The target is the archaeal 50S ribosomal protein L29.

Target sequence: MSKVRQHDPWSENTRLYNRKKSEIEDLFREVESEMKLQHLRYLERKENGSQKDKIRALLKYTRAKAVYDTLRWVAVERGAQHPLSSSFVNQSAPNNG

Starting nanobody, numbered sequentially along its chain: EVQLAESGGGLVEPGGSLRLSCAASGRIFSNYDLGWGRQAPGKQRELVATISSNGYASYVDSVKGRFTISRDNAKNTVYLQMNSLKPEDTAVYYCNAYNFYDPDQASPSWGQGTQVTVSS

The predicted pose of the binder on its target:
């Protein structure tokens, strides 16, 4: 079976359209709140010792933070750090700063 | 430091409602994310709801649609409206305050708690 090869979306003008400012702001607020909630859950579970729940909160936090950092870089903050730039390089201990 | 005082707990029948209040003092209230956690006997404290400094609310799945968090910055107060209460909601409810962006705050501030008991 032969599939029709999909075009690279970046070779088309699909990225010339911008989301409305209100839509970006709504998503940013939602993901910021999720990021902070899951970070707080992680802090609570880290002190209380439920490792399964701690890892779950950390994964949800990390996912939300990635979206948050992307939105800051793309639309919200001039000079925001690139979203793939990470403090995990050169860390000698677990840290979630 | 922010100091937190909860009130509004009590005994209520299943299906009933309660409104919890938490007064904050000692610091600028508007800079904090506020929230509620609860701890049932023999269990870990769990987060229930948060409301950001700009008013965006977030809930854990078990209370979505039943609980509503709100804040009144003029009164330095956060509220939790609890509707359709179930026996599994029985717990001590604690409010919290946390500024995620403050490098000097390593963990949230918690109040002393208010007891909510849902029993027939």
């Amino acid at each position: 079976m032969s599939k029709v090869r999909q075009h690279d979306p970046w070779s088309e003008n699909t990225r010339l359209y911008n989301r409305k400012k209100s839509e970006i702001e709504d998503l940013f607020r939602e993901v910021e709140s999720e990021m902070k909630l899951q970070h707080l859950r992680y802090l609570e579970r880290k002190e209380n010792g439920s490792q399964k729940d701690k890892i779950r909160a950390l994964l949800k936090y990390t996912r939300a933070k990635a979206v948050y950092d992307t939105l800051r870089w793309v639309a919200v903050e001039r000079g925001a750090q690139h979203p793939l730039s990470s403090s995990f390089v050169n860390q000698s201990a677990p840290n979630n700063g | 430091e922010v100091q937190l005082a909860e009130s509004g707990g009590g005994l209520v029948e299943p299906g009933g409602s309660l409104r919890l209040s938490c007064a904050a003092s000692g610091r600028i209230f508007s800079n904090y994310d506020l929230g509620w956690g609860r701890q049932a006997p023999g269990k870990q404290r769990e987060l229930v709801a948060t409301i950001s400094s700009n008013g965006y609310a977030s809930y854990v799945d078990s209370v979505k649609g039943r609980f509503t968090i709100s804040r009144d910055n003029a009164k330095n107060t956060v509220y939790l409206q609890m509707n359709s209460l179930k026996p599994e909601d029985t717990a001590v409810y604690y409010c919290n305050a946390y500024n995620f962006y403050d490098p000097d705050q390593a963990s949230p501030s918690w109040g002393q708690g208010t007891q909510v008991t849902v029993s027939s």

Every structure and binding outcome here comes from prediction, and none has been measured.

The first mutant, D102G, replaces an aspartate in the binder's CDR3 loop that has no lasting contact with the target. Is it true that this would impair recognition? Not true; recognition is predicted to improve. The glycine makes no lasting contact either, so the contacts do not explain the gain. This mutant becomes the parent sequence, the best design so far and the base for further changes.

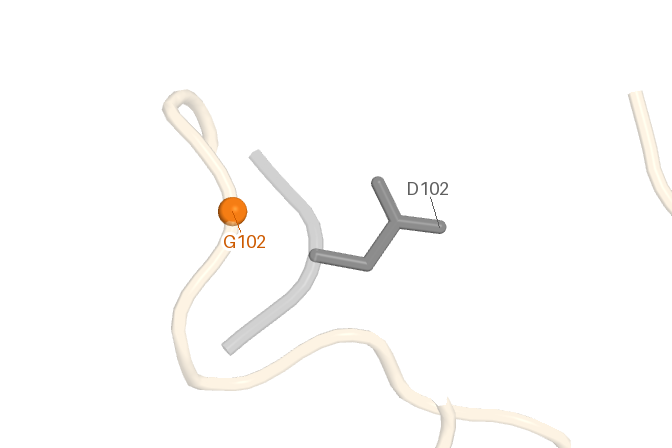
Close-up of D102G, with the old side chain gray and the new one orange; target residues, blue in close-ups, are too distant to be drawn here. Dashes in these pictures mark polar contacts in a single prediction; the text counts only contacts that most of the models share.

P103K/Q105H changes two CDR3 residues: P103 has no stable contact, and Q105 grazes the target's H39 and L43. How does this mutant compare with the parent sequence? It is predicted to bind better, and both changes are kept. H105 hydrogen-bonds to target Q91 and rests against it. The binder's F100 and Y101 also reach Q91, and Y101 meets target S92. These added contacts may help, though neither change can be credited alone.

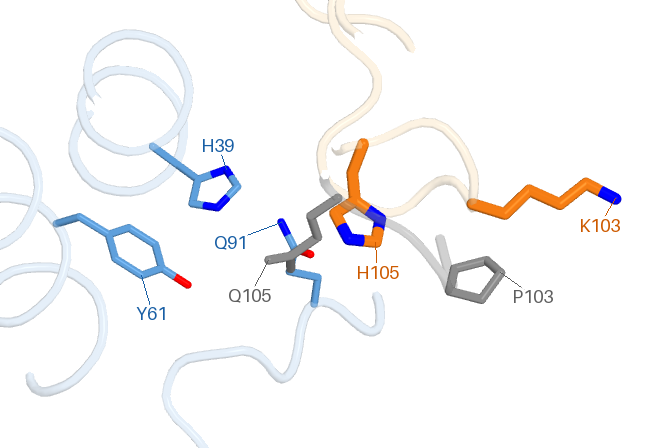
P103K/Q105H, with target residues H39, Y61 and Q91.

Y98V/H105L replaces that histidine along with CDR3's Y98, which hydrogen-bonds to target H39 and lies against L40 and L43. Is this mutant predicted to be the better binder? No, it is predicted to be far worse, and the parent sequence stays. No reliable bound arrangement emerges. Both new side chains lack rings and hydrogen-bonding groups, a plausible cause, but their effects cannot be separated.

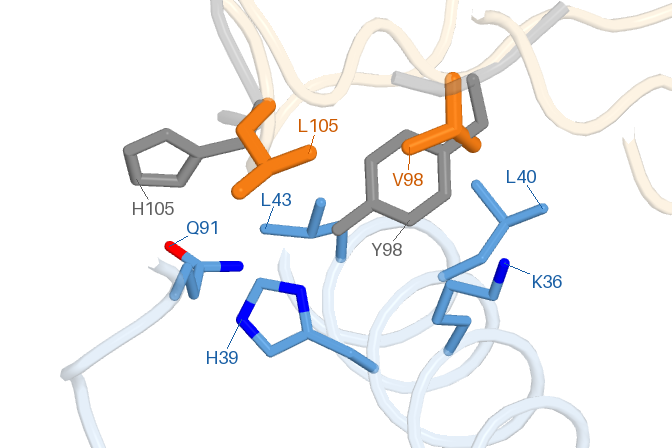
Y98V/H105L laid onto the earlier design's pose, with target H39, L40, L43 and Q91.

D33Y alters a CDR1 aspartate that sits against the target's K36 and forms a salt bridge with it. Would the mutant bind more weakly than the parent sequence, or more strongly? Far more weakly, the prediction says, and the change is dropped. The binder can no longer be placed with confidence. Tyrosine is bulky and uncharged, so it probably makes a poor substitute for a compact acid beside this lysine.

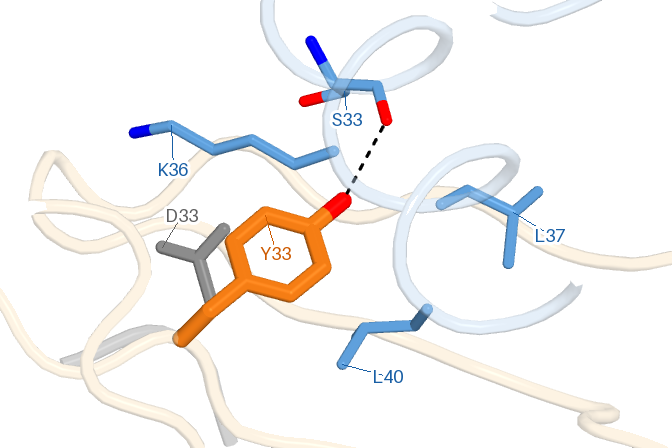
D33Y, with target S33, K36, L37 and L40.

Y98N/F100L replaces two CDR3 rings: Y98, beside the target's H39, L40 and L43, and F100, nestled among its M35, K36, H39, Y61 and Q91. Does this cost us anything? Yes, much of the predicted binding is lost, and neither change is kept. The model finds no convincing complex. The smaller side chains probably cover the target's helical surface less well, though the share due to each is unknown.

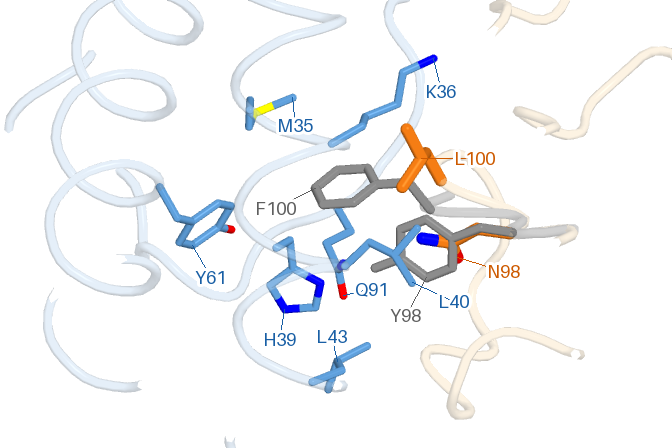
Y98N/F100L laid onto the earlier design's pose, with target M35, K36, H39, L40, L43 and Y61.

N96I/F100L pairs the same leucine with a change at CDR3's N96, which only brushes target L40. Is it true that recognition would suffer? True, it is predicted to suffer badly, and the parent sequence stands. Again there is no trustworthy placement. Two poor mutants now share F100L, which casts suspicion on losing that ring, although neither tests it alone.

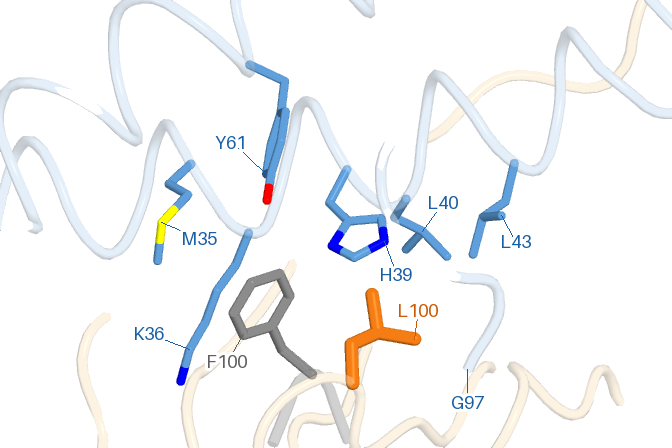
The F100L change, with target M35, K36, H39, L40, L43 and Y61.

Y101K replaces a CDR3 tyrosine that hydrogen-bonds to the target's E32 and Y68 and lies along its loop from Q91 to P94. Is the lysine mutant predicted to bind better? No, far worse, so it is set aside. It yields no dependable complex. A positive charge might seem a good match for E32, but the site appears to favor a hydroxyl held on a rigid ring, able to link two partners at once.

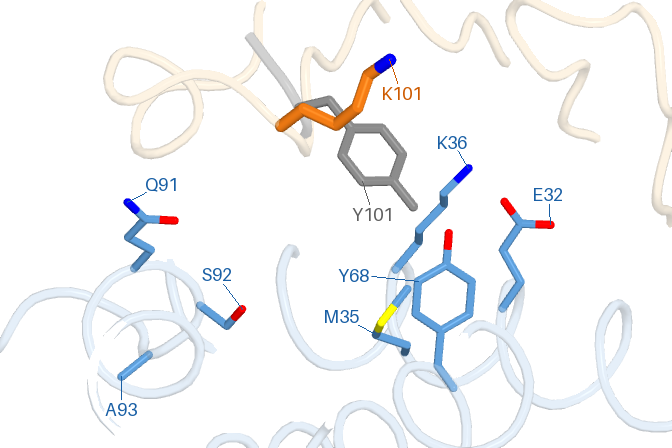
Y101K, with target E32, Y68, Q91, S92 and A93.

Y101T/P108V changes the same tyrosine and CDR3's P108, which leans on target L40 and L43. Should we expect weaker binding or stronger? Much weaker, by prediction, and the pair is discarded. T101 holds no lasting contact, V108 touches only L40, and the binder shifts. Some contacts form elsewhere, but its Y56 stops packing against target E30 and S33, and its Y98 leaves L43. Threonine has a hydroxyl, yet is probably too short to reach the tyrosine's partners.

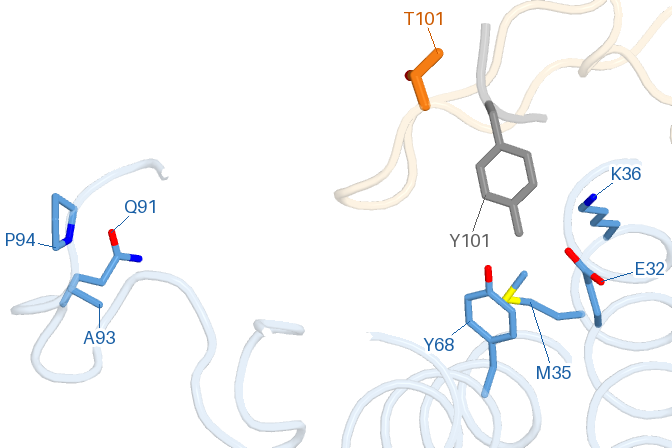
The Y101T change, with target E32, Y68, Q91, A93 and P94.

F100Y/A106K adds a hydroxyl to the ring lying among target M35, K36, H39, Y61 and Q91, and replaces a CDR3 alanine that skims L43. Is there a price in binding? No, the mutant is predicted to gain, and it becomes the parent sequence. Y100 keeps the four helical partners and adds a hydrogen bond to target Y61, while K106 still only skims L43. The binder's Y101 settles against E32 and gives up Q91, S92 and A93. The new bond is a tempting explanation, but the two changes come together.

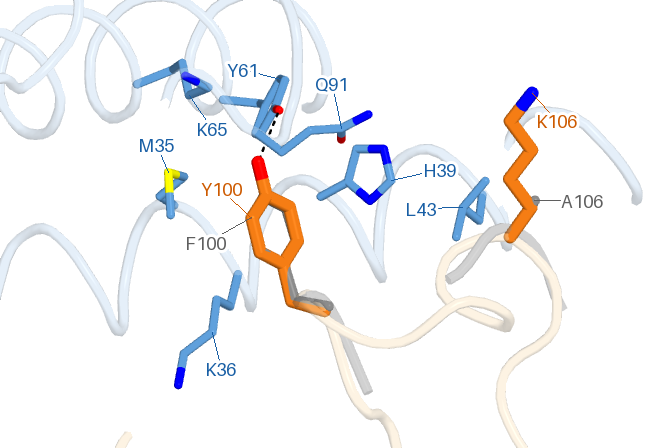
F100Y/A106K, with target M35, K36, H39, L43 and Y61.

Y100N puts a small amide in place of the ring that touches target M35, K36 and H39 and bonds to Y61. How does the binder then compare with the parent sequence? It is predicted to bind far worse, and tyrosine stays. No credible bound structure is found. Asparagine can form hydrogen bonds too, so the missing ingredient is probably the broad aromatic surface.

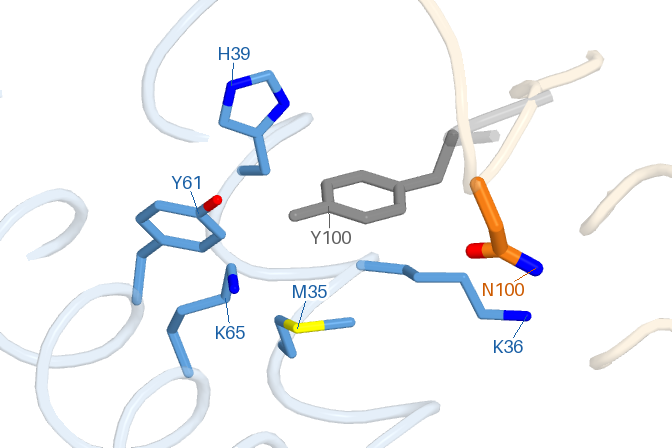
Y100N laid onto the earlier design's pose, with target M35, K36, H39, Y61 and K65.

T50F enlarges a CDR2 residue that hardly reaches target L37. Is this mutant predicted to be the better binder? Yes, and the change is carried forward. F50 presses against the target's K36, L37 and L40, and the binder's Y56 gains a hydrogen bond to E30. The ring likely fills space that threonine leaves open, covering two leucines and the nonpolar stem of the lysine.

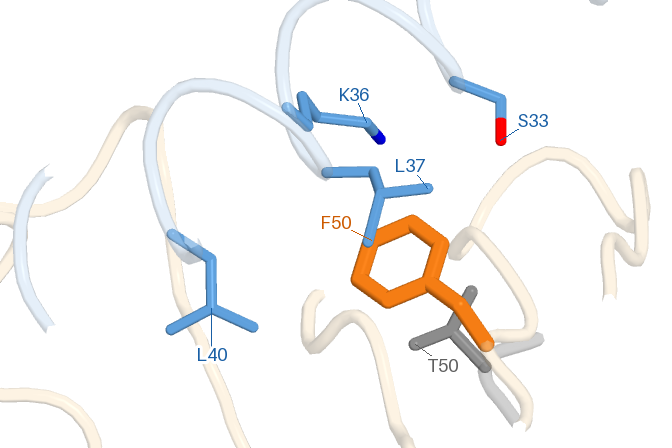
T50F, with target S33, K36, L37 and L40.

Y100W brings a larger ring to the site where tyrosine meets target M35, K36, H39 and Y61. Would binding be weaker or stronger? It is predicted to be far weaker, and the parent sequence is unchanged. Tryptophan touches the same four residues but makes no hydrogen bond to Y61. Bonds from binder S52 to target K36 and from binder Y101 to target Y68 also vanish, suggesting that the extra bulk disturbs its neighbors.

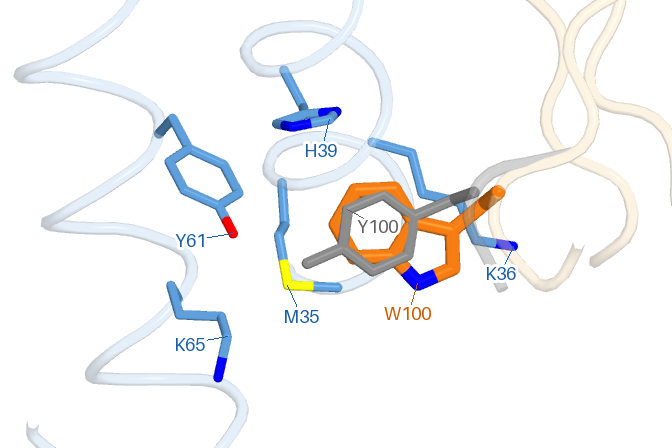
Y100W, with target M35, K36, H39, Y61 and K65.

Y101V/P108M replaces the tyrosine bonded to target E32 and Y68 and the proline resting on L40. Do we give up any binding? Yes, the predicted loss is large, and the mutant is dropped. Neither new residue stays in touch with the target. The binder's S52 and S53 lose hydrogen bonds to K36, and its W110 loses one to E44. Removing Y101 may account for much of this, given the Y101K result, but P108M could contribute.

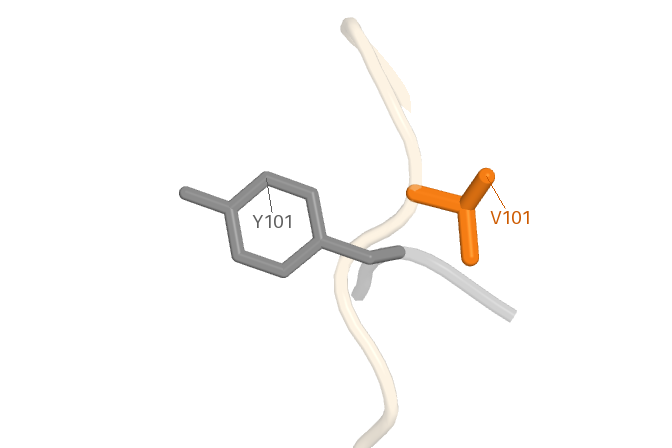
The Y101V change, with the old binder laid onto the new pose and no target residue near enough to draw.

S58I replaces a CDR2 serine in glancing contact with target L37. Is it true that this would impair recognition? Not true; predicted recognition stays about level, and the parent sequence is retained. I58 lies against target S33 and L37, and the binder's F50, S52 and N54 gain contacts with S33, but its Y56 loses the hydrogen bond to E30. The gains and the loss may simply cancel.

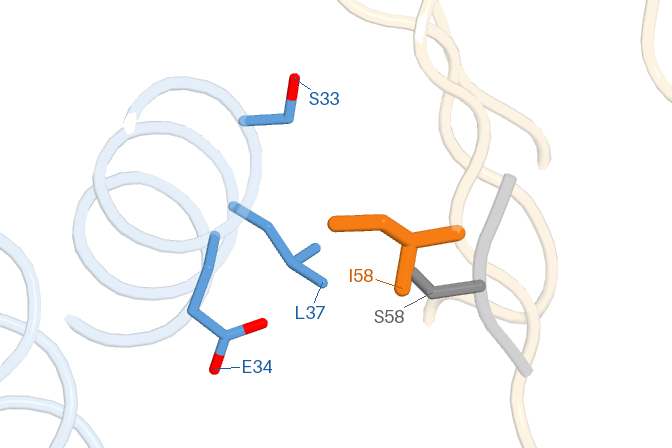
S58I, with target S33, E34 and L37.

Y98F/K103P removes the hydroxyl that bonds to target H39 and restores proline at a position with no stable contact. How does this mutant compare with the parent sequence? It is predicted to bind worse and is not kept. F98 still covers target L40 and L43, and binder Y101 picks up K36, but the H39 bond is gone. That loss is a plausible cause, though K103P also reverses half of an earlier favorable pair.

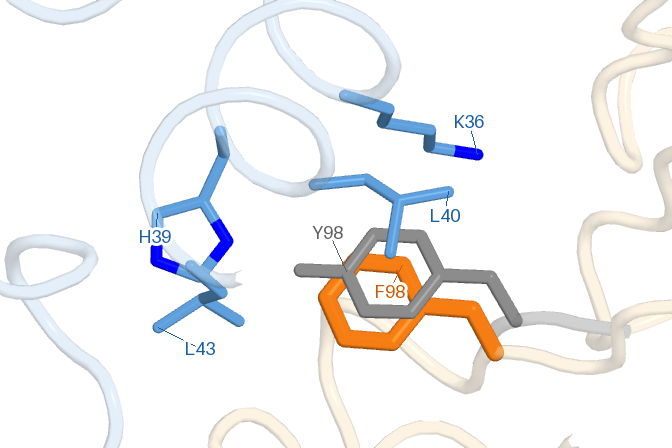
The Y98F change, with target K36, H39, L40 and L43.

Y100F takes away the hydroxyl that bonds to target Y61. Does that cost anything? No, predicted binding roughly holds, and the parent sequence keeps its tyrosine. F100 contacts target M35, K36, H39 and Y61, and also A93. The ring's fit thus seems to matter more than its hydrogen bond, so the earlier gain from F100Y/A106K cannot safely be assigned to that bond.

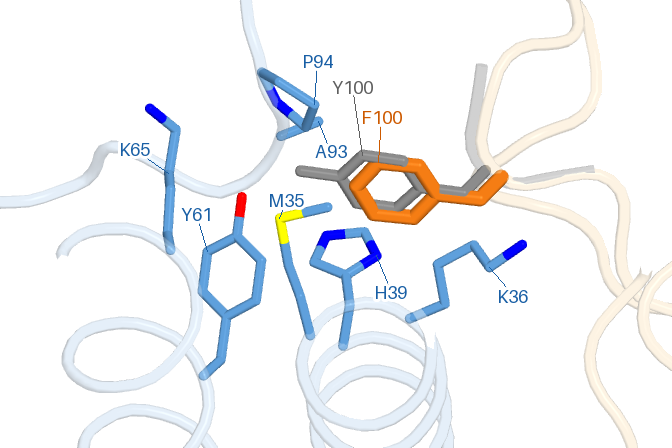
Y100F, with target M35, K36, H39, Y61 and A93.

The best design overall carries T50F/F100Y/D102G/P103K/Q105H/A106K. It is predicted to bind far better than the starting nanobody, with moderate confidence in the modelled interface.

Final sequence: EVQLAESGGGLVEPGGSLRLSCAASGRIFSNYDLGWGRQAPGKQRELVAFISSNGYASYVDSVKGRFTISRDNAKNTVYLQMNSLKPEDTAVYYCNAYNYYGKDHKSPSWGQGTQVTVSS

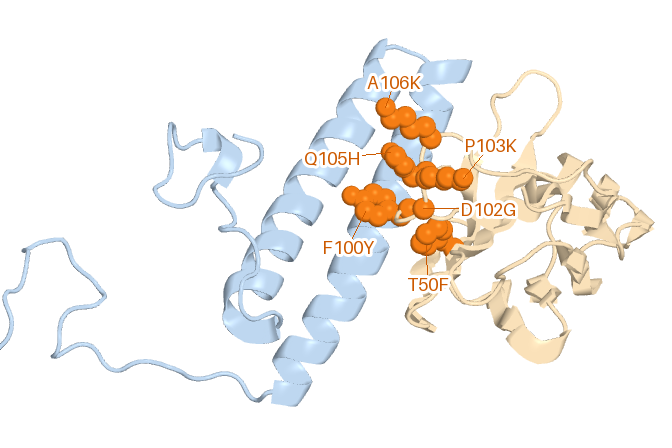
The whole final complex, with the target pale blue, the binder pale orange and the side chains that differ from the start as orange spheres.

The predictions favor a binder that covers the target's helical stretch from R29 to R45 with aromatic rings and pairs up its charges. Binder position 100 does best with phenylalanine or tyrosine, fitted against target M35, K36, H39 and Y61. Tyrosine is favored at 101, linking target E32 and Y68, and phenylalanine at 50, covering K36, L37 and L40. Tyrosine also appears preferable at 98, against target H39, L40 and L43, although that evidence comes only from paired changes. Aspartate at 33 supplies the salt bridge to target K36.

Around this core, the binder's S52, S53, N54 and Y56 provide hydrogen bonds, P108 rests on target L40, and framework residues R45 and W110 engage target E44, though none of these is changed on its own. Glycine is favored over aspartate at binder position 102, for reasons the contacts do not reveal. The predictions argue against trading D33 for a bulky neutral ring, replacing the rings at 98, 100 or 101 with nonaromatic side chains, and enlarging position 100 to tryptophan.